# Mutational analysis of an antibody Fv against a RelE/StbE toxin

The target is a bacterial addiction module toxin of the RelE/StbE family.

Target sequence: MELEWSTFAMADRETIFDYIEAESPQNAVLVDDRIETQIEMLVQFPESGRQGRVEGTRELVVELTPFIVAYRIEVDCVRILRVLNGAQQWPDVMPEDSAT

Starting Fv, with heavy (HC) and light (LC) chains each numbered sequentially: VH: QVQLVQSGAEVKKPGSSVKVSCKASGGNFSKFVISWVRQAPGQGLEYLGEVFQKFDIINYNKKFKGRVTITADKSTSTAYMELSSLRSEDTAVYYCARDGPFTGYDYDPFAYWGQGTMVTVSS VL: DVVMTQSPLSLPVTLGQPASISCRSSQSIDESYGDSYLNWFQQRPGQSPRRLIYKVSNRDSGVPDRFSGSGSGTDFTLKISRVEAEDVGVYYCMQGLNGPYTFGQGTKLEIK

Here is the predicted structure of the unmutated complex.
């Protein structure tokens, strides 16, 4: 099982890093480390995220950050779709009981 | 000014390896994705893979897994693509390409292209 | 892999007339959390590819406004409102939603 990064997920990660770096380069590295480390755990535990708001996707809450990773489990890989701030307005209505 | 300058043409024997370089100028090298694409004579374009140095992300086309190695050297602002176990069907022009400047959430790969490197595999 | 199918493969056009190139993907390339990632490239004879259109309909800097892109889901179109002599070359669509990036087989535009 390997990680693959979508074009959008790579851009999300760079946007997050640059936003935080403007205030604190040290915090940018710390937050990025948390995102990377927790995403890498999905290779071993791909079902640790909750059911995603988009059909066929899952979401991982990145602990000690405000970020959520949207991803898909594929036969040969975990595909990282987006890395989004959990407080942002997402494109579609989030199911209120998706966590059940 | 964005510029991608590739190494010169190469003639190789079957079973050998080739390493093509792509020196990038204009901006912070580690902040850009460098992608590799090839074009066999009279044929279309085929993606090989890419490197995003800032986050140590390397994506490969799995069709070439085990034969393609993509690396980057930020001290020289140069990306490399190495193709091993060469066959005659690997004869192609090999291009590097770079993404455009970051503009919020818009990621725009393949905005700038190198001049191409002809690799000829013949016995 | 997502297969991109272009039509026509050969497109002879009278100077000053419109041209239209179709690109169809084997599966939807709409990004569920964002826009479709469909690009168009032009390769003039003897040159490297040049990007014309990104994210379906956005023209790159320096691309004439006679070029336009449209589409969604699996069906996308590049249009040239009035073909000029400098438009001769091969045109490729590309999807970048899921790895690997895949290109259409190309459409050769010629002045007849």
């Amino acid at each position: 099982m390997e990680l693959e990064w979508s074009t959008f997920a790579m851009a999300d990660r760079e946007t997050i890093f640059d936003y935080i770096e403007a205030e604190s380069p040290q915090n940018a590295v710390l937050v990025d480390d948390r995102i990377e480390t927790q995403i890498e755990m999905l290779v071993q535990f791909p079902e640790s995220g909750r059911q995603g708001r988009v059909e066929g996707t899952r979401e991982l809450v990145v602990e000690l950050t405000p970020f959520i990773v949207a991803y898909r489990i594929e036969v040969d890989c975990v595909r990282i779709l987006r890395v989004l701030n959990g407080a942002q307005q997402w494109p579609d209505v989030m199911p209120e009981d998706s966590a059940t | 000014q964005v510029q991608l300058v590739q190494s010169g043409a190469e003639v190789k024997k079957p079973g050998s390896s080739v390493k093509v370089s792509c020196k990038a100028s204009g901006g912070n090298f580690s902040k850009f994705v460098i992608s590799w694409v090839r074009q066999a004579p009279g044929q279309g374009l085929e993606y090989l893979g890419e490197v995003f140095q800032k986050f140590d992300i390397i994506n490969y086309n799995k069709k070439f897994k085990g034969r393609v190695t993509i690396t980057a050297d930020k001290s020289t602002s140069t990306a490399y693509m190495e193709l091993s176990s060469l066959r005659s069907e690997d004869t192609a022009v090999y291009y590097c390409a770079r993404d455009g400047p970051f503009t919020g959430y818009d990621y725009d790969p393949f905005a700038y292209w190198g001049q191409g490197t002809m690799v000829t595999v013949s016995s | 892999d997502v297969v991109m199918t272009q039509s026509p493969l050969s497109l002879p056009v009278t100077l000053g007339q419109p041209a239209s190139i179709s690109c169809r993907s084997s599966q939807s390339i709409d990004e569920s959390y964002g826009d479709s990632y469909l690009n168009w490239f032009q390769q003039r004879p003897g040159q490297s590819p040049r990007r014309l259109i990104y994210k379906v309909s956005n023209r790159d800097s320096g691309v004439p406004d006679r070029f336009s892109g449209s589409g969604s889901g699996t069906d996308f179109t590049l249009k040239i409102s009035r073909v000029e002599a400098e438009d001769v070359g091969v045109y490729y669509c590309m999807q970048g939603l899921n790895g690997p990036y895949t290109f259409g087989q190309g459409t050769k535009l010629e002045i007849k």

All structures and binding effects are predicted by computation, and none is measured experimentally.

## 1. LC E31R and LC S32N

The design with LC E31R and LC S32N in CDR-L1 scores far below the starting Fv, which remains the current lead. LC E31 originally rests against target F8, while LC S32 has no stable contact. The mutant cannot be placed reliably on the target, so contacts cannot show which mutation is responsible.

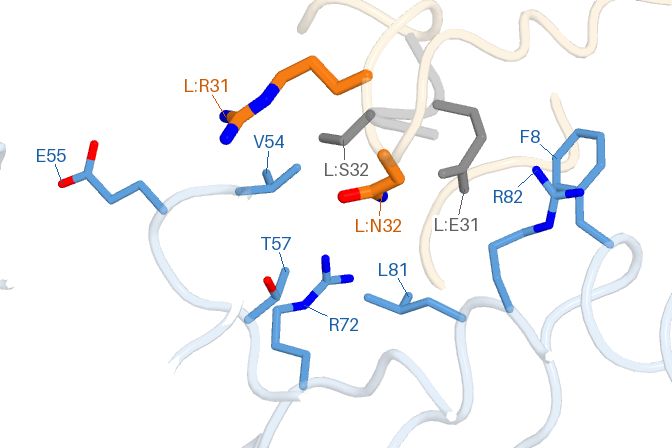
LC E31R and LC S32N (old side chains gray, new orange) with target residues in blue, including F8, V54, E55 and R82. Only one of the repeated predictions is pictured each time, with dashes for its possible hydrogen bonds; a bond that most other predictions lack is treated as absent in the text.

## 2. HC V33I and HC T103S

Combining HC V33I in CDR-H1 with HC T103S in CDR-H3 gives a design that ranks higher and becomes the current lead. Neither original residue engages the target consistently. In a shifted pose, the longer HC I33 reaches target M10, and HC S103 hydrogen-bonds to target E14 and D18. Either the hydrophobic contact or the polar bonds could account for the gain.

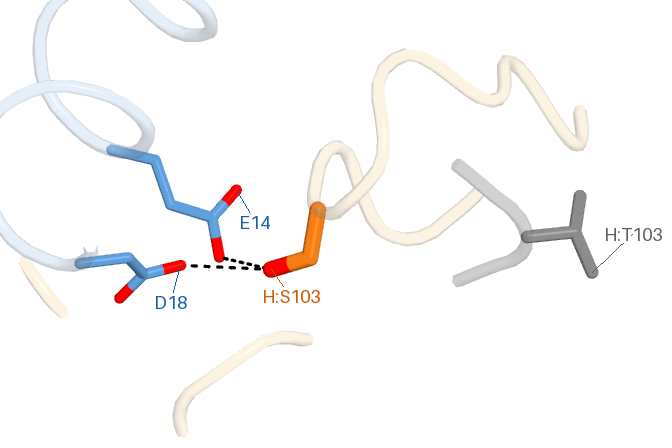
HC T103S beside target E14 and D18, with the old binder superposed on the new pose.

## 3. HC I58F and HC N59F

With HC I58F and HC N59F in CDR-H2, the design ranks far lower than the current lead, and its placement is uncertain. HC I58 has no stable contact, but HC N59 hydrogen-bonds to the backbone of target W5, a strand residue. A phenylalanine side chain cannot make that bond, which may contribute to the drop.

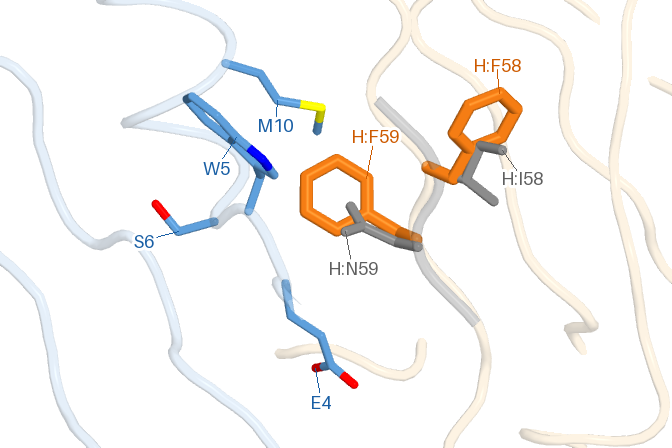
HC I58F and HC N59F laid onto the earlier pose, near target E4, W5, S6 and M10.

## 4. HC G100V and HC P109N

The CDR-H3 pair HC G100V and HC P109N scores above the current lead, and both are carried forward. Neither position previously holds a contact, and afterward only HC V100 grazes target T7. The pose shifts, however: HC F102 gains a backbone hydrogen bond to target T7 and settles against F8, while the hydrogen bonds from HC S103 to target D18 and LC Y101 to target T7 disappear. Replacing glycine and proline alters backbone preferences, so the benefit plausibly comes from reshaping the loop.

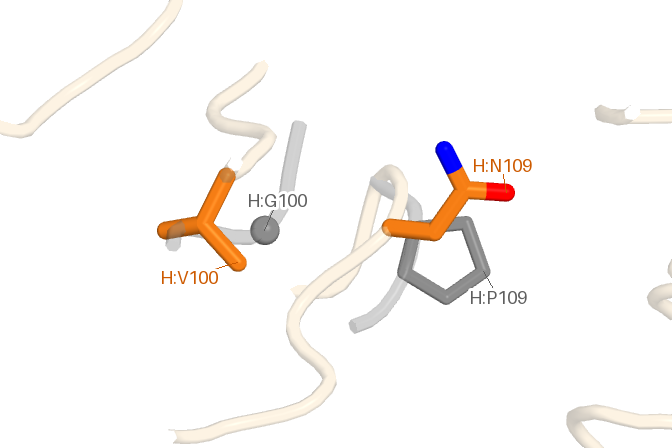
HC G100V and HC P109N, with the old binder superposed on the new pose.

## 5. HC I33L

HC I33L in CDR-H1 ranks lower than the current lead. Both isomers contact target M10, but the pose moves. LC S32 and LC Y33 pick up contacts around target V54, while HC K31 loses its salt bridge to target D18. Side-chain shape at HC position 33 thus appears to influence how the Fv sits.

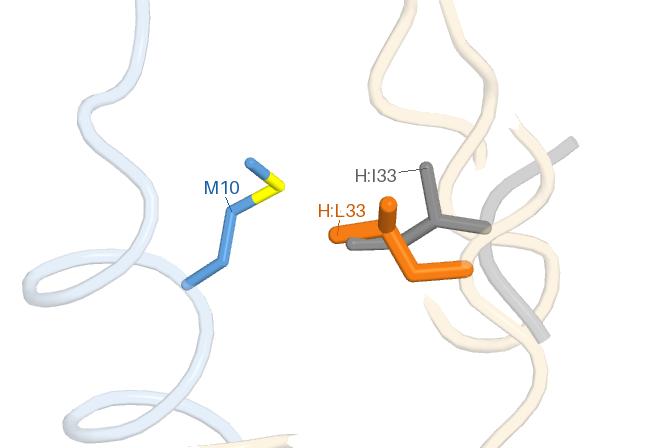
HC I33L next to target M10.

## 6. LC Y37T

The CDR-L1 mutation LC Y37T scores below the current lead. The tyrosine only brushes target F8, whereas threonine makes fuller contact, and LC Y33 gains contact with target R82. These added contacts do not explain the decline.

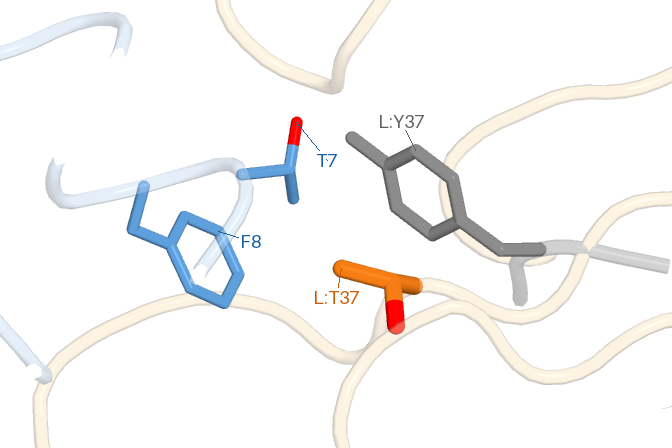
LC Y37T with target T7 and F8.

## 7. HC I33F and HC S103R

Together, HC I33F in CDR-H1 and HC S103R in CDR-H3 rank far lower, and no dependable pose emerges. In the current lead, HC I33 lies against target M10 and HC S103 lightly contacts target A11. Both replacements are much larger and may crowd this helix, although their effects are not separated.

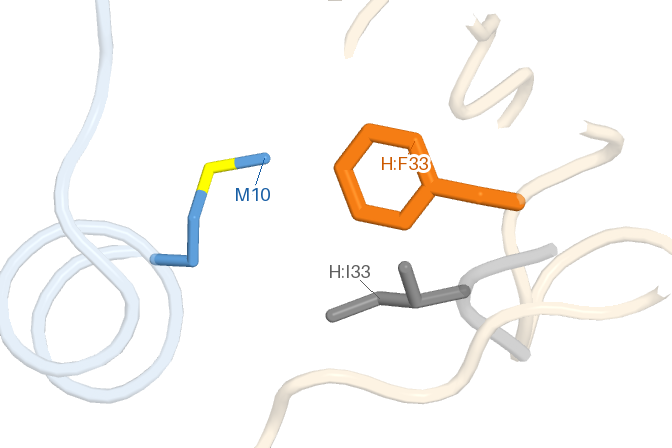
HC I33F beside target M10.

## 8. HC F52N and HC F102N

A design carrying HC F52N in CDR-H2 and HC F102N in CDR-H3 scores far below the current lead. HC F52 normally covers target M10 and E14, and HC F102 covers target T7 and F8. The mutant's position is unresolved, but small polar amides are probably poor substitutes for these broad hydrophobic rings.

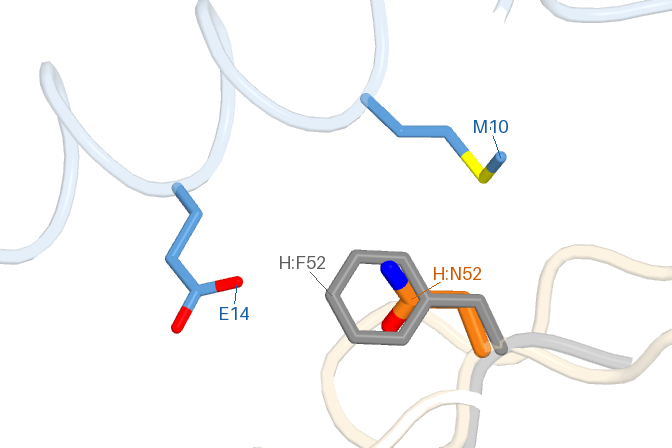
HC F52N with target M10 and E14.

## 9. HC K31N and LC S32R

Pairing HC K31N in CDR-H1 with LC S32R in CDR-L1 yields a design that ranks lower. HC K31 forms salt bridges to target E14 and D18, whereas the neutral asparagine merely skims E14 in a shifted pose. LC position 32 trades marginal contacts with target V93, M94 and P95 for one with D92. The lost charge pairing is a plausible cause, though it is not tested alone.

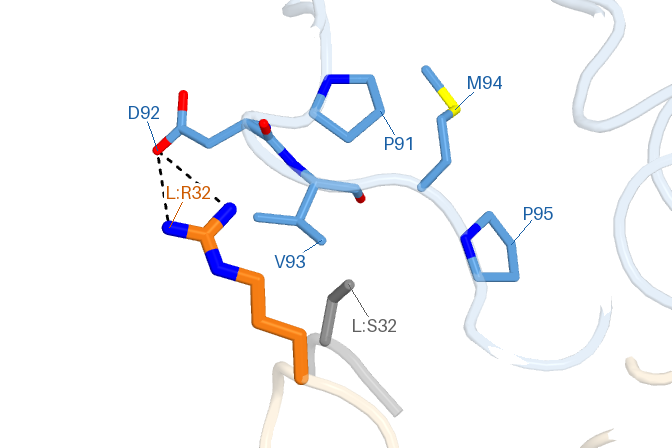
LC S32R alongside target residues P91 through P95.

## 10. HC E50M

HC E50M in CDR-H2 scores about level with the current lead and is not retained. Methionine turns a glancing contact with target M10 into hydrophobic packing, while HC N59 gains contact with target E4 and LC S32 with target V93. These additions bring no clear predicted benefit.

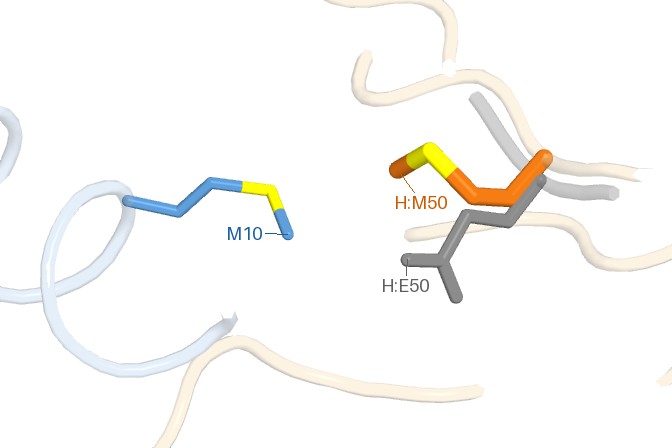
HC E50M near target M10.

## 11. HC K54L and HC F102Y

With HC K54L in CDR-H2 and HC F102Y in CDR-H3, the Fv is predicted to bind far worse. HC L54 touches target E14 but lacks the lysine's contact with F17 and salt bridge to D18. HC Y102 gives up the backbone bond to target T7 and the packing against T7 and F8, only grazing A11. HC K31 also loses its salt bridge to target E14, so the penalty may have several sources.

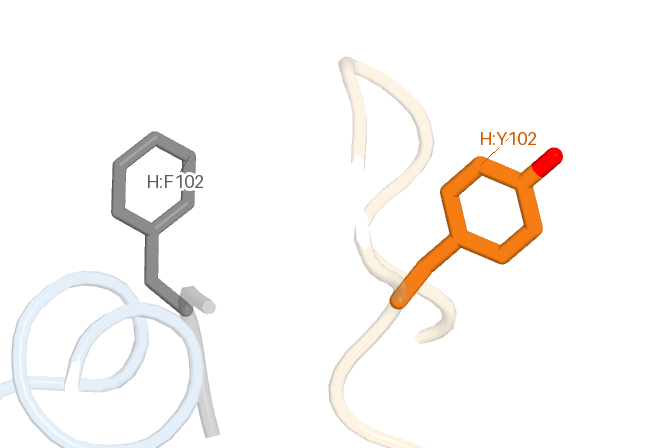
HC F102Y, with the old binder superposed on the new pose.

## 12. HC I57V and HC N59G

The CDR-H2 mutations HC I57V and HC N59G score far below the current lead and leave the binding mode undefined. Valine shortens a side chain that nestles against target W5 and M10, and glycine removes the amide suited to bonding with the W5 backbone. Either change could loosen the hold on this strand.

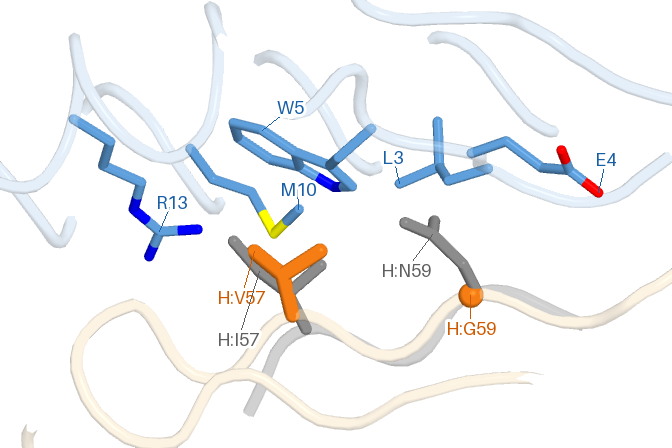
HC I57V and HC N59G laid onto the earlier pose, near target L3, E4, W5, M10 and R13.

## 13. HC I58N and LC Y37R

HC I58N in CDR-H2 with LC Y37R in CDR-L1 leaves the ranking essentially unchanged, and neither is kept. HC position 58 stays in faint contact with target L3, while LC position 37 moves from brushing target F8 to brushing T7. Such peripheral contacts fit a neutral result, but do not explain why LC Y37T fares worse.

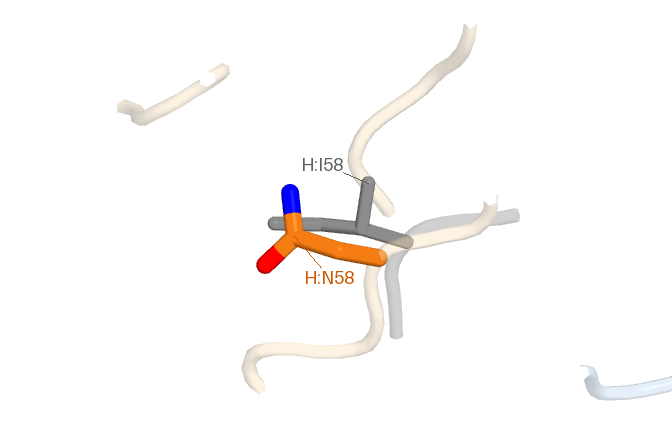
HC I58N, with no target residue close enough to draw.

## 14. HC K54T and LC N98F

The design combining HC K54T in CDR-H2 and LC N98F in CDR-L3 ranks far lower. Threonine loses the contacts with target F17 and D18. LC N98 hydrogen-bonds to the backbone of target E96, whereas phenylalanine leans on R72. The shifted pose gains contacts, including a salt bridge from HC K65 to target E2, but loses HC P101 packing against target M10 and the HC F102 bond to target T7. Either mutation could drive the rearrangement.

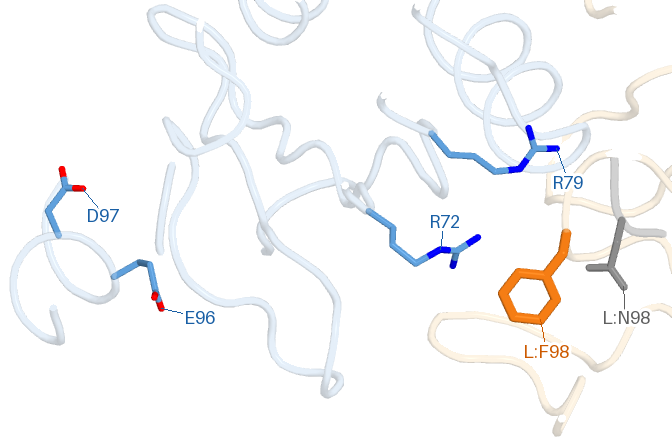
LC N98F among target R72, R79, E96 and D97.

## 15. HC K54F

On its own, HC K54F is predicted to bind worse than the current lead. The ring preserves contact with target F17 but cannot form the salt bridge to D18, suggesting that packing alone is insufficient here. HC D56 also approaches the like-charged target E36. Although LC Y101 regains its bond to target T7, HC F102 loses its own, and HC P101 no longer rests against target M10.

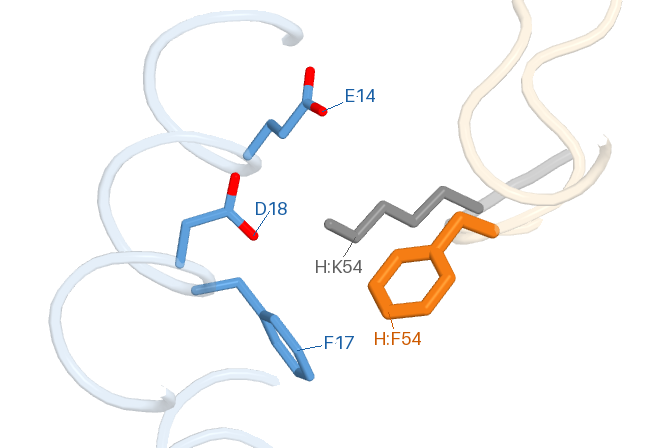
HC K54F with target E14, F17 and D18.

## 16. HC D99S

HC D99S in CDR-H3 scores above the current lead and is carried forward. Neither aspartate nor serine contacts the target steadily. Elsewhere, HC N59 gains contact with target E4, and the LC G99 backbone hydrogen-bonds to target R79. The effect seems indirect, perhaps through loop adjustment or reduced negative charge against an acidic surface.

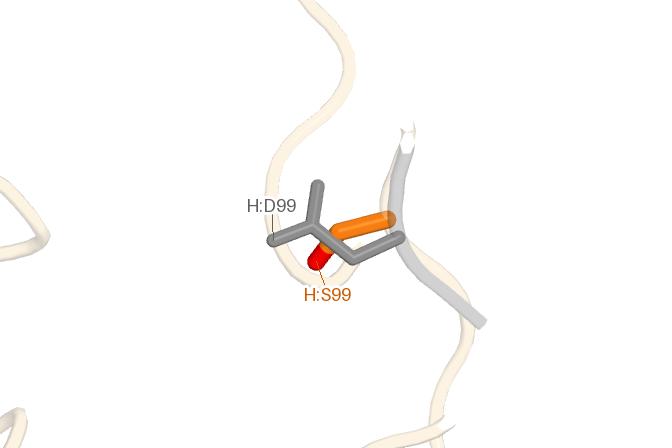
HC D99S, with no target residue close enough to draw.

## 17. HC K54F and LC Y37T

Added to the current lead, HC K54F and LC Y37T rank far lower. HC F54 retains contact with target F17 but forfeits the lysine's salt bridges to E14 and D18. LC T37, like the tyrosine, contacts target F8. As the pose shifts, LC E31 also reaches target F8, and HC F102 loses its bond to target T7. Each mutation is unfavorable alone in the preceding lead, so both may contribute.

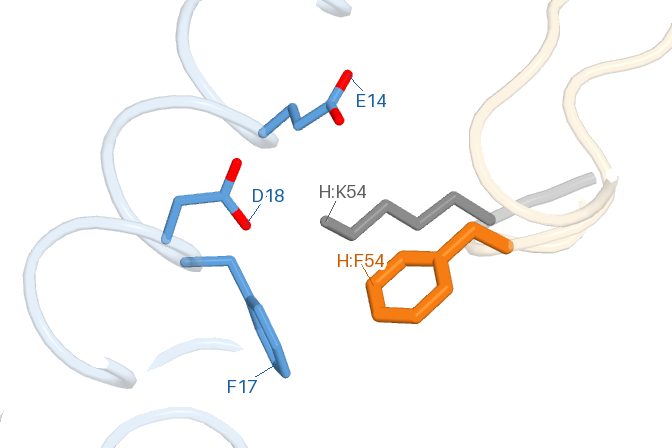
HC K54F beside target E14, F17 and D18.

## Final design and interface preferences

Design 16 is the best overall and scores far above the starting Fv. It carries HC V33I, D99S, G100V, T103S and P109N, with the LC unchanged.

Final sequence: VH: QVQLVQSGAEVKKPGSSVKVSCKASGGNFSKFIISWVRQAPGQGLEYLGEVFQKFDIINYNKKFKGRVTITADKSTSTAYMELSSLRSEDTAVYYCARSVPFSGYDYDNFAYWGQGTMVTVSS VL: DVVMTQSPLSLPVTLGQPASISCRSSQSIDESYGDSYLNWFQQRPGQSPRRLIYKVSNRDSGVPDRFSGSGSGTDFTLKISRVEAEDVGVYYCMQGLNGPYTFGQGTKLEIK

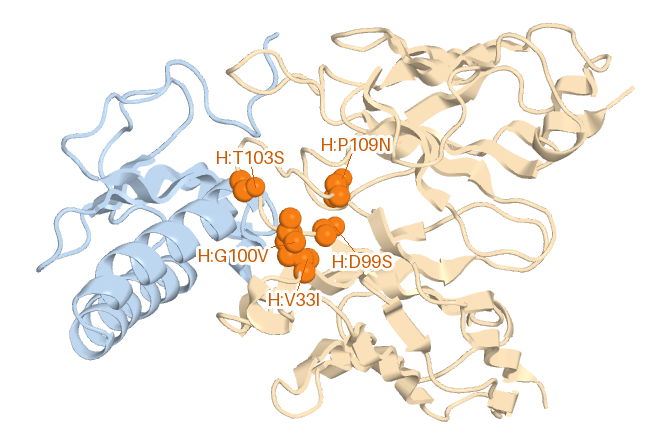
The final complex, with the target pale blue, the binder pale orange and side chains that differ from the start as orange spheres.

The predictions favor hydrophobic coverage of the target helix from T7 to D18, with positive charge facing its acidic residues. HC I33, F52, I57 and P101 surround target M10, HC F55 lies over target R13, E14 and F17, and HC K31 and K54 pair with target E14 and D18. HC F102, LC Y37 and LC L97 gather around target F8. Hydrogen bonds from HC N59 to the target W5 backbone and from the HC F102 backbone to target T7 complete this core.

In CDR-H3, the predictions also favor changes that make little direct contact: serine at HC 99, and valine at HC 100 together with asparagine at HC 109. They disfavor uncharged replacements for HC K54, leucine at HC 33 and threonine at LC 37. Paired mutations suggest, less directly, keeping lysine at HC 31, phenylalanine at HC 52 and 102, isoleucine at HC 57 and asparagine at HC 59. Extra contacts alone do not ensure better predicted binding, particularly when they come at the cost of the helix salt bridges.